Designing an antibody Fv against a Ruminococcus CPCC family protein

Our target is a CPCC family cysteine-rich protein from Ruminococcus.

Here is its sequence: MVLFLKRKCPCCGCKTLNTENNSMYEICPVCFWEYDPIQNDNPNYSGGANSISLFDAIHNYQKYGAISKEYISFVRNPYKFEK

And here is the starting Fv, with its heavy chain (HC) and light chain (LC) each numbered sequentially: VH: QVQLPESGPRLVKPSETLSLTCSVSGESVSSPFIFWTWIRQHPGKGLEWIGNIDHEEDTDYSPSLKTRLTISIDTSKNQFYLRLNSATAADTAVYYCARDAPAIIGGELVGLSIDVWGQGTTVTVSS VL: DIVMTQSPLSLPVTPGEPASISCRSSQSVQHNKDINDLDWYLQKPGQSPQLLIYLASNRFSGVPDRFSGSGSGTYFTLKISRVEAEDVGVYYCMQDYDTPSTFGQGTKVEIK

Folding the sequences together gives this model.
Amino acid sequence: MVLFLKRKCPCCGCKTLNTENNSMYEICPVCFWEYDPIQNDNPNYSGGANSISLFDAIHNYQKYGAISKEYISFVRNPYKFEK
Amino acid sequence: QVQLPESGPRLVKPSETLSLTCSVSGESVSSPFIFWTWIRQHPGKGLEWIGNIDHEEDTDYSPSLKTRLTISIDTSKNQFYLRLNSATAADTAVYYCARDAPAIIGGELVGLSIDVWGQGTTVTVSS
Amino acid sequence: DIVMTQSPLSLPVTPGEPASISCRSSQSVQHNKDINDLDWYLQKPGQSPQLLIYLASNRFSGVPDRFSGSGSGTYFTLKISRVEAEDVGVYYCMQDYDTPSTFGQGTKVEIK
């Protein structure tokens, strides 16, 4: 069994992102935010890996359970060990 | 294999603190993703979840017990603890410690299930 | 809190016959299409509980294949295809989806 340390998704706060694969390609399975260090460092920036800013994605997650309405069917509720 | 013996006083006086120890063998209490859990069973009744603690010392407590309850961990002794203040006769029960762990399905960690239980220790709260 | 309701609460059985126990949750315990955090435990007389079925339908190591679990969302079933004398005890369902984790009331299975 390979156990990876997990780090928090900046959008939903769930421990879903691999620390060893800290690339721009990793998508959080709970909210659908794609990690982007530029958007992480500049949370108002829209146009990185995600077409909306991190702040807008956080607001949408709280409202819809995903970064936007179109992704609601692609996400899942977090496991207890992710929270 | 993992074993979880409970220990502590069997008789507790009303208003005093109920204190129990779970001694973990076969696995470190610092294992990630594991929730070290306390569960009790009142005489002739069903199972009641009390609370848990993880390797980061984050705790979750049953709402009905939260104001009296502390769960803690000692990594050097490989133990975790239950402390229930202001005991009453209603706290008389068999107390279990338990390992609540995710499963591995398709190479992924998913869900949680209690896969190891202690043998249980009876605590009576009486004058 | 998610309330877990078992039926029946008492189940007298004849060895060799099938048995079925249901568990209903007041809210969904489903994480995704394949994962429901609903477990089944057996507490034999004088013993600690032991895991039988995890995540609705997966048999735990060492559990005989006469035990099977099914269901999703809010309704789940444990089936014993042919009850044996060693299967007596109290069966509990538990959700581990949300805090606090909660158990059903138990179903006492006994030989009649």

All the structures and binding outcomes we discuss are computed predictions, not measurements.

We begin with HC I104→Y + LC N32→D. HC I104, in CDR-H3, rests against target M1, while LC N32, in CDR-L1, only grazes target R76 and Y79. The pair is predicted to impair binding. The variant cannot be placed reliably on the target, so we have no contacts to explain why. The starting Fv remains the working design.

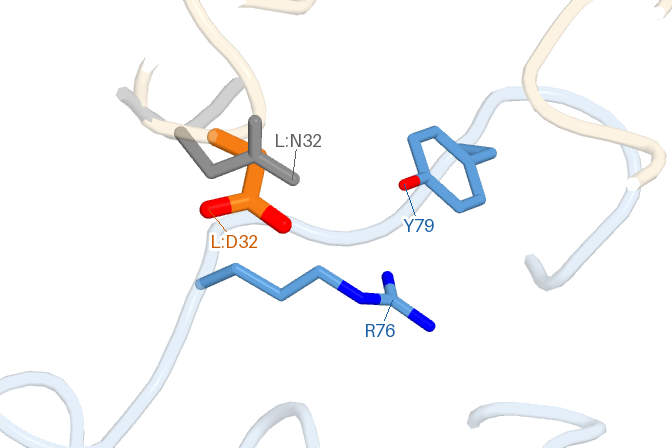
LC N32→D is shown near target R76 and Y79, with the old side chain gray, the new one orange and target residues blue. Each close-up shows one of several predicted models, with close polar atoms joined by dashes; the text goes by what most predictions agree on, which may be fewer bonds.

Next comes HC V110→F + HC L112→D + LC I35→F. In CDR-H3, HC V110 lies against target Y79 and HC L112 against target K80, while LC I35 just brushes Y79. Predicted affinity falls, and no dependable pose emerges. An aspartate near a lysine sounds attractive, but two added rings may crowd the space around Y79.

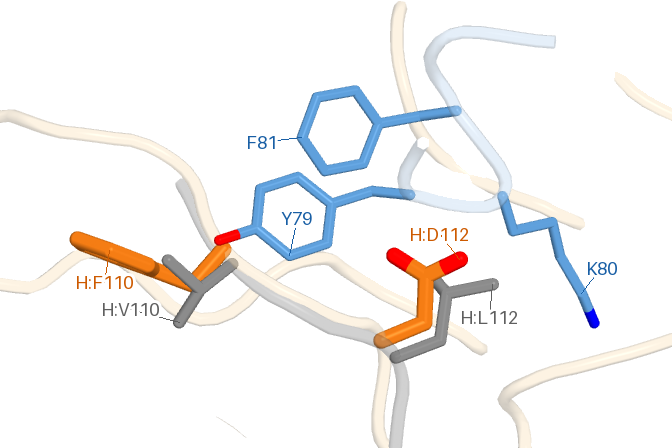
HC V110→F + HC L112→D appear with target Y79, K80 and F81.

Now consider HC F33→V + HC L112→Q. The CDR-H1 phenylalanine contacts target L3 and F81, and the leucine sits against target K80. This variant comes out ahead in the prediction and becomes the working design. HC V33 keeps the F81 contact, while HC Q112 stays against K80 and hydrogen-bonds to the backbone of F81. Target K80 also gains a salt bridge to HC D100 and loses its hydrogen bond to LC S101. An amide may suit this polar spot better than leucine, though we cannot separate the two swaps.

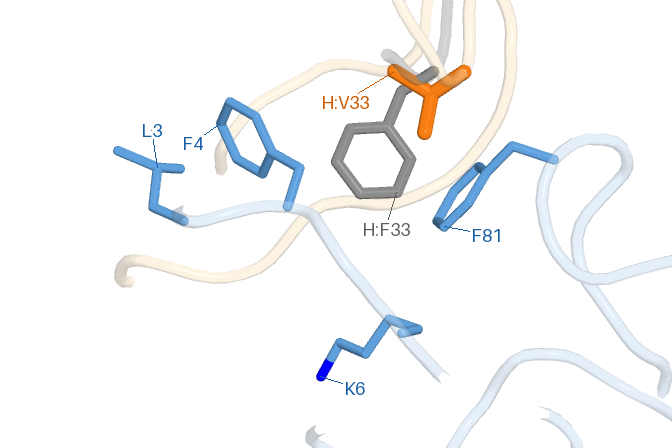
HC F33→V is drawn with target L3, F4, K6 and F81.

From there we try HC G111→R + HC Q112→N + LC D96→S. The glycine skims target Y79 and F81, the glutamine makes the contacts we just met, and LC D96, in CDR-L3, forms a salt bridge with target K80. These swaps are expected to hurt badly, and the pose becomes uncertain. Removing an acid and adding an arginine plausibly makes the site less welcoming to a lysine.

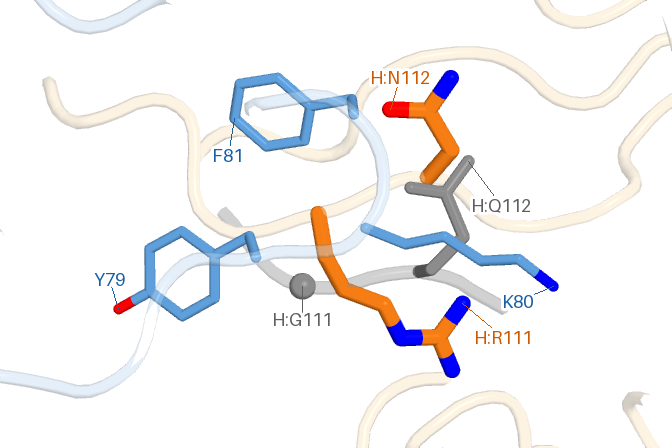
HC Q112→N + HC G111→R appear with target Y79, K80 and F81.

Take HC V33→T + HC N52→K + HC L109→Y. HC V33 touches target F81, HC N52 in CDR-H2 lies at the edge of target K80, and HC L109 in CDR-H3 contacts target F4 and F81. Predicted affinity falls sharply. Without a trustworthy pose we can only speculate that the new lysine repels K80, or that hydroxyl groups fit poorly beside F81.

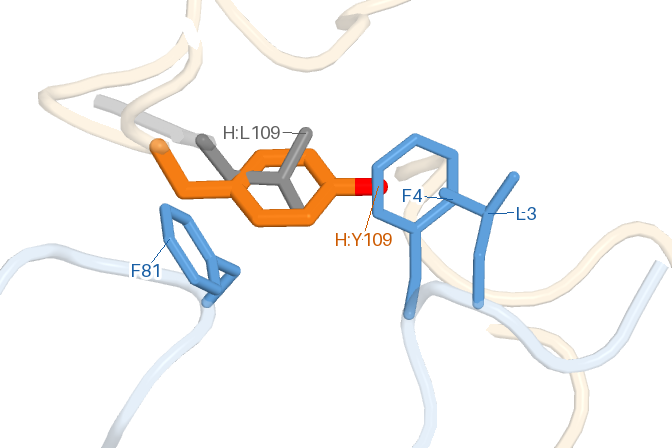
HC L109→Y, laid onto the earlier design's pose, is shown with target L3, F4 and F81.

Within CDR-H3, we turn to HC D100→G + HC I104→F + HC L109→I. The aspartate pairs with target K80, the isoleucine now leans on target F4, and the leucine on both F4 and F81. This variant is expected to be a much weaker binder, and its placement is unresolved. Losing the salt bridge could matter, as could the flexibility that glycine brings to a long loop.

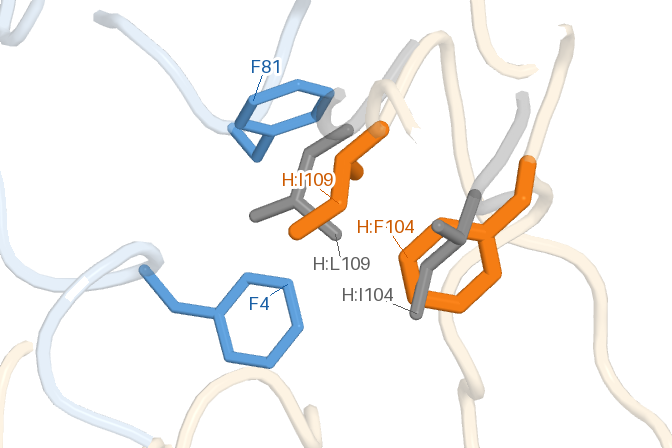
HC L109→I + HC I104→F are drawn with target F4 and F81.

Over in CDR-L3 we have LC D96→S + LC D98→N. LC D96 forms its salt bridge with target K80, and LC D98 by now only grazes target K83. The variant comes out far behind in the prediction. Neither new residue holds a lasting contact. Both swaps remove negative charge near a target lysine, and the broken bridge to K80 is the likelier cost, since the K83 contact is already marginal.

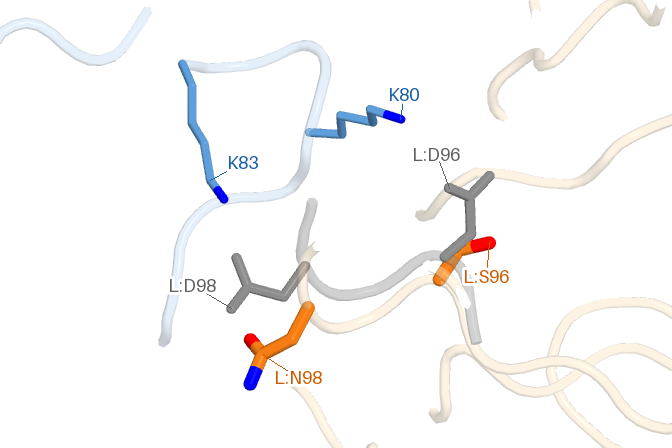
LC D96→S + LC D98→N appear with target K80 and K83.

What about HC I104→M + HC L109→W + LC Y97→F? HC I104 touches target F4, HC L109 touches F4 and F81, and LC Y97 both rests on and hydrogen-bonds to target N77. Predicted binding is essentially unchanged, so the working design stays. HC M104 lets go of the target and HC W109 keeps only F4, which HC V33 now reaches too. LC F97 still rests on N77, and backbone hydrogen bonds link LC F97 to target K83 and LC Q30 to N77. Gains and losses may simply cancel.

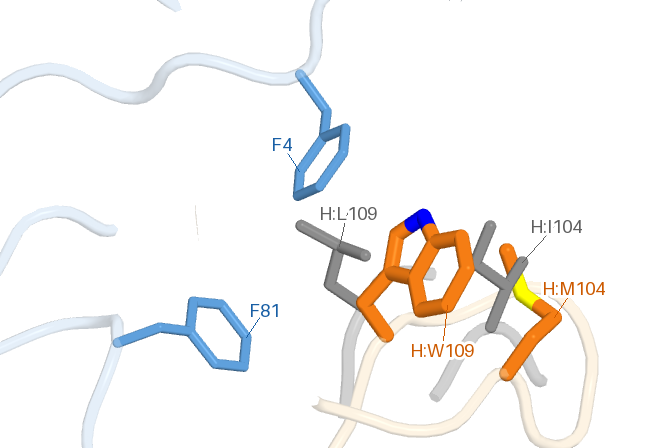
HC L109→W + HC I104→M are shown with target F4 and F81.

Our next variant is LC H31→F + LC I35→F + LC Y97→D. In CDR-L1, the histidine hydrogen-bonds to the backbone of target N77 and lies against target Y79, which the isoleucine hardly reaches. The tyrosine holds N77 as before. The combination is expected to hurt. LC F31 keeps Y79 and bonds to N77 backbone to backbone, and LC F35 stays peripheral. LC D97 leaves N77, making a backbone hydrogen bond with target K83. Losing the ring against N77 may outweigh the hydrogen bonds gained from LC Q30 to N77 and from LC S101 to target K80.

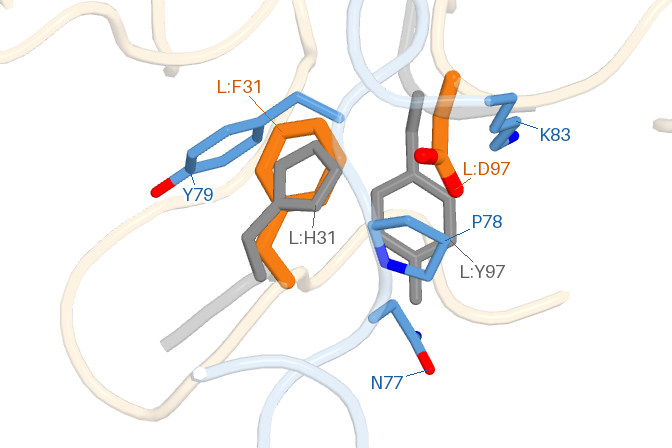
LC H31→F + LC Y97→D appear with target N77, P78, Y79 and K83.

Now we try HC P102→I + LC D96→E. The CDR-H3 proline sits against target F81, and the aspartate pairs with target K80. Predicted affinity falls. Both new residues preserve those interactions, and LC S101 gains a hydrogen bond to K80. But HC V33 loses F81, HC F35 loses K80, and HC E56 loses its salt bridge to target K15. Perhaps a longer acid or a less constrained loop shifts how the heavy chain sits.

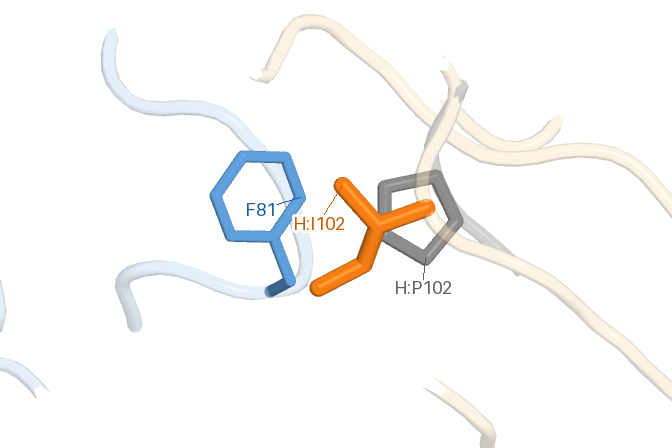
HC P102→I is drawn with target F81.

Consider HC F35→W + HC G111→A + LC D98→E. HC F35, in CDR-H1, contacts both target K80 and F81. The glycine lightly touches target Y79 and F81, and the aspartate is just within reach of target K83. This set is predicted to impair binding severely. HC W35 stays on K80 and hydrogen-bonds to its backbone, but gives up F81, which HC Q112 now leans on. HC A111 remains marginal, LC E98 has no stable partner, and LC H31 loses its bond to the backbone of target N77. The larger indole may be displacing the target loop.

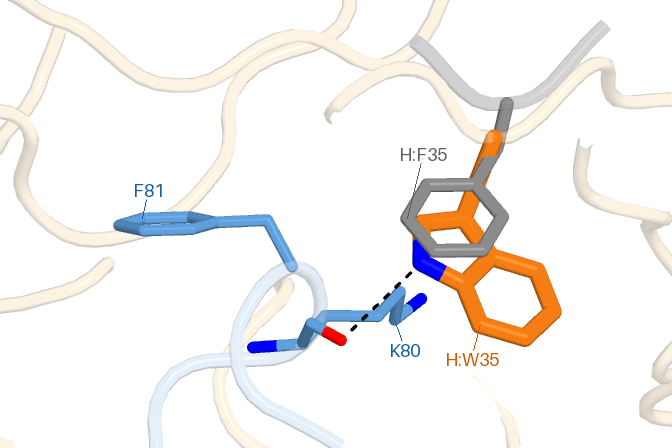
HC F35→W is shown with target K80 and F81.

We move to HC I34→V + LC H31→Y + LC Y97→F. HC I34 makes no lasting target contact, LC H31 engages target Y79 and the N77 backbone, and LC Y97 rests on and hydrogen-bonds to N77. Predicted affinity rises, and this becomes the working design. LC Y31 spreads across target N77, P78 and Y79 and bonds to N77 backbone to backbone, while LC F97 stays against N77. New backbone hydrogen bonds join LC Q30 to N77, and LC D96 and LC D98 to target K80. Meanwhile HC D100 loses its bridge to K80, HC Q112 no longer lies against it, and HC L109 leaves target F4. A closer fit between the light chain and this stretch seems to more than compensate, though no single swap can take the credit.

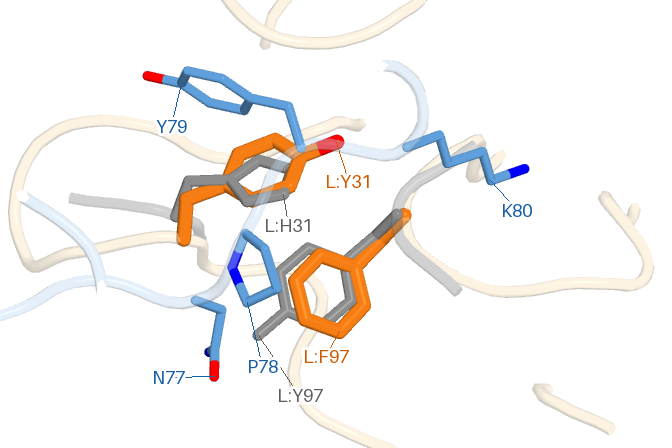
LC H31→Y + LC Y97→F appear with target N77, P78, Y79 and K80.

Then we have HC A103→P + LC K33→P + LC N36→S. The first lies in CDR-H3 and the others in CDR-L1, and none of the old residues consistently touches the target. The swaps are predicted to improve binding, and we carry all three into the working design. The new residues make no steady contact either, so contacts do not explain the gain. Proline restricts the backbone and might hold these loops in a useful shape.

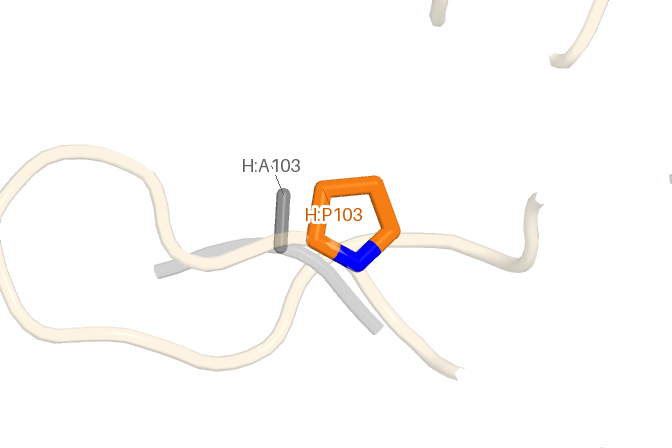
HC A103→P is shown with no target residue close enough to draw.

Next is HC L109→F + HC G111→L + LC Y31→K. The leucine rests on target F81, the glycine skims target Y79 and F81, and the tyrosine covers target N77 through Y79. This variant comes out far behind in the prediction, with no reliable pose. Lysine probably cannot replace the tyrosine's flat surface, and there may be little room for a side chain at HC position 111.

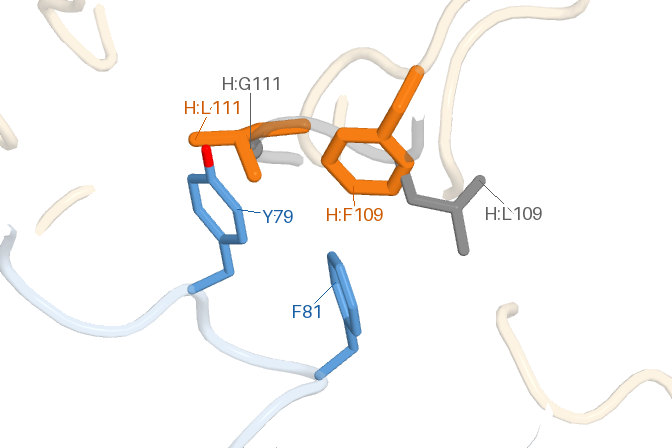
HC L109→F + HC G111→L, laid onto the earlier design's pose, appear with target Y79 and F81.

Now take HC F35→W + HC V110→I + LC S101→A. The phenylalanine contacts target K80 and F81, the valine contacts target Y79, and the CDR-L3 serine again hydrogen-bonds to K80 in the working design. Predicted affinity falls steeply. HC I110 keeps Y79, but HC W35 holds only K80 and LC A101 disengages. Although K80 gains a salt bridge to HC D60, it loses both its bridge and its backbone hydrogen bond with LC D96, and LC Q30 loses its bond to target N77. The lysine seems to be dislodged, whether by the indole, the missing hydroxyl or both.

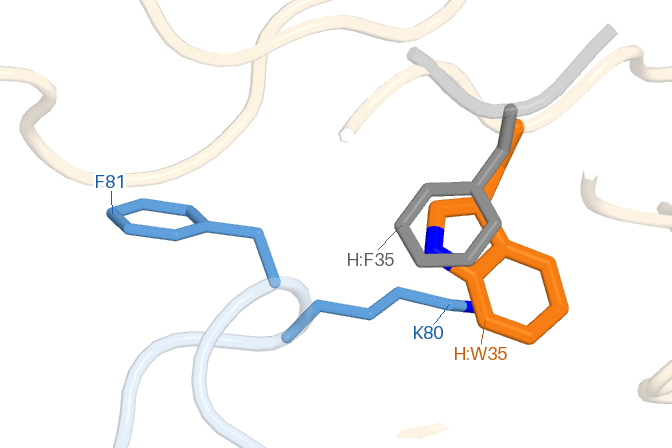
HC F35→W is drawn beside target K80 and F81.

We come to HC V33→I + LC D98→G + LC S101→D. The valine touches target F81, while the aspartate, through its backbone, and the serine both hydrogen-bond to target K80. The variant comes out about level in the prediction, so the working design stays. HC I33 reaches target F4 as well as F81, LC G98 keeps the backbone bond, and LC D101 forms a salt bridge with K80. These positions appear to tolerate change when the existing interactions survive, but the extra contacts bring no clear predicted gain.

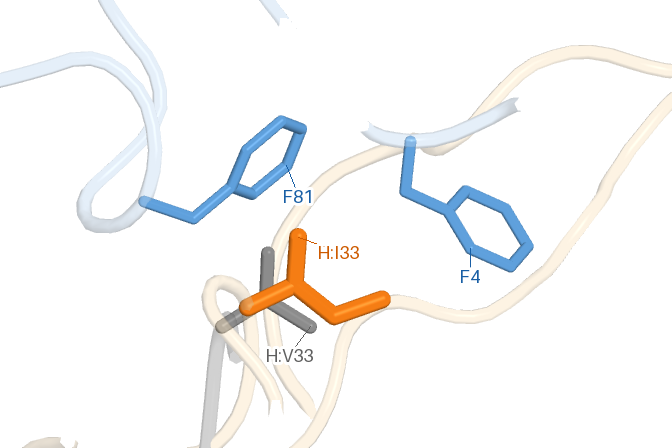
HC V33→I is shown with target F4 and F81.

The best design overall therefore carries HC F33→V + HC I34→V + HC A103→P + HC L112→Q + LC H31→Y + LC K33→P + LC N36→S + LC Y97→F. It is expected to be a much stronger binder than the starting Fv, and its interface is predicted with confidence.

Here is its sequence: VH: QVQLPESGPRLVKPSETLSLTCSVSGESVSSPVVFWTWIRQHPGKGLEWIGNIDHEEDTDYSPSLKTRLTISIDTSKNQFYLRLNSATAADTAVYYCARDAPPIIGGELVGQSIDVWGQGTTVTVSS VL: DIVMTQSPLSLPVTPGEPASISCRSSQSVQYNPDISDLDWYLQKPGQSPQLLIYLASNRFSGVPDRFSGSGSGTYFTLKISRVEAEDVGVYYCMQDFDTPSTFGQGTKVEIK

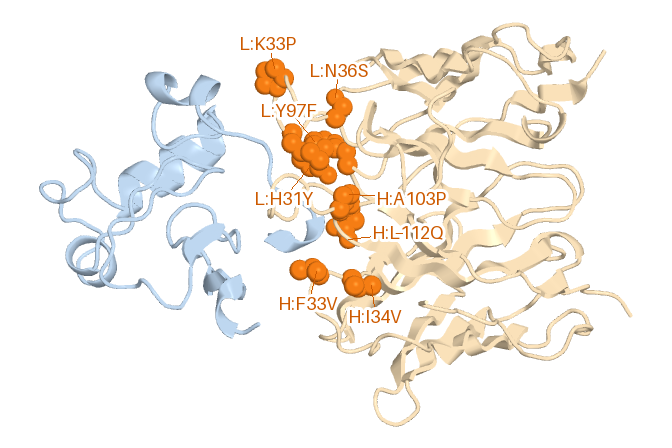
The whole final complex is shown with the target pale blue, the binder pale orange and the side chains that differ from the start as orange spheres.

So what does this target want? The predictions favor a binder that grips the target from N77 to F81. Around target K80, they favor a short acid at LC D96, a hydrogen-bonding side chain at LC S101 and backbone bonds from CDR-L3, with HC E56 pairing separately with target K15. Along target N77 to Y79, they favor the aromatic rings of LC Y31 and LC F97, supported by the backbone of LC Q30 and the small hydrophobic HC V110. Around target F81, they favor a nonpolar surface made of HC V33, HC F35, HC P102 and HC L109. Prolines at HC 103 and LC 33 may help without touching the target.

The predictions argue against removing the acid at LC 96, adding positive charge near target K80, replacing the rings at LC 31 or LC 97 with charged residues, enlarging HC F35 to tryptophan, or giving HC G111 a side chain. Because every swap here travels with others, each of these preferences is an inference from combinations.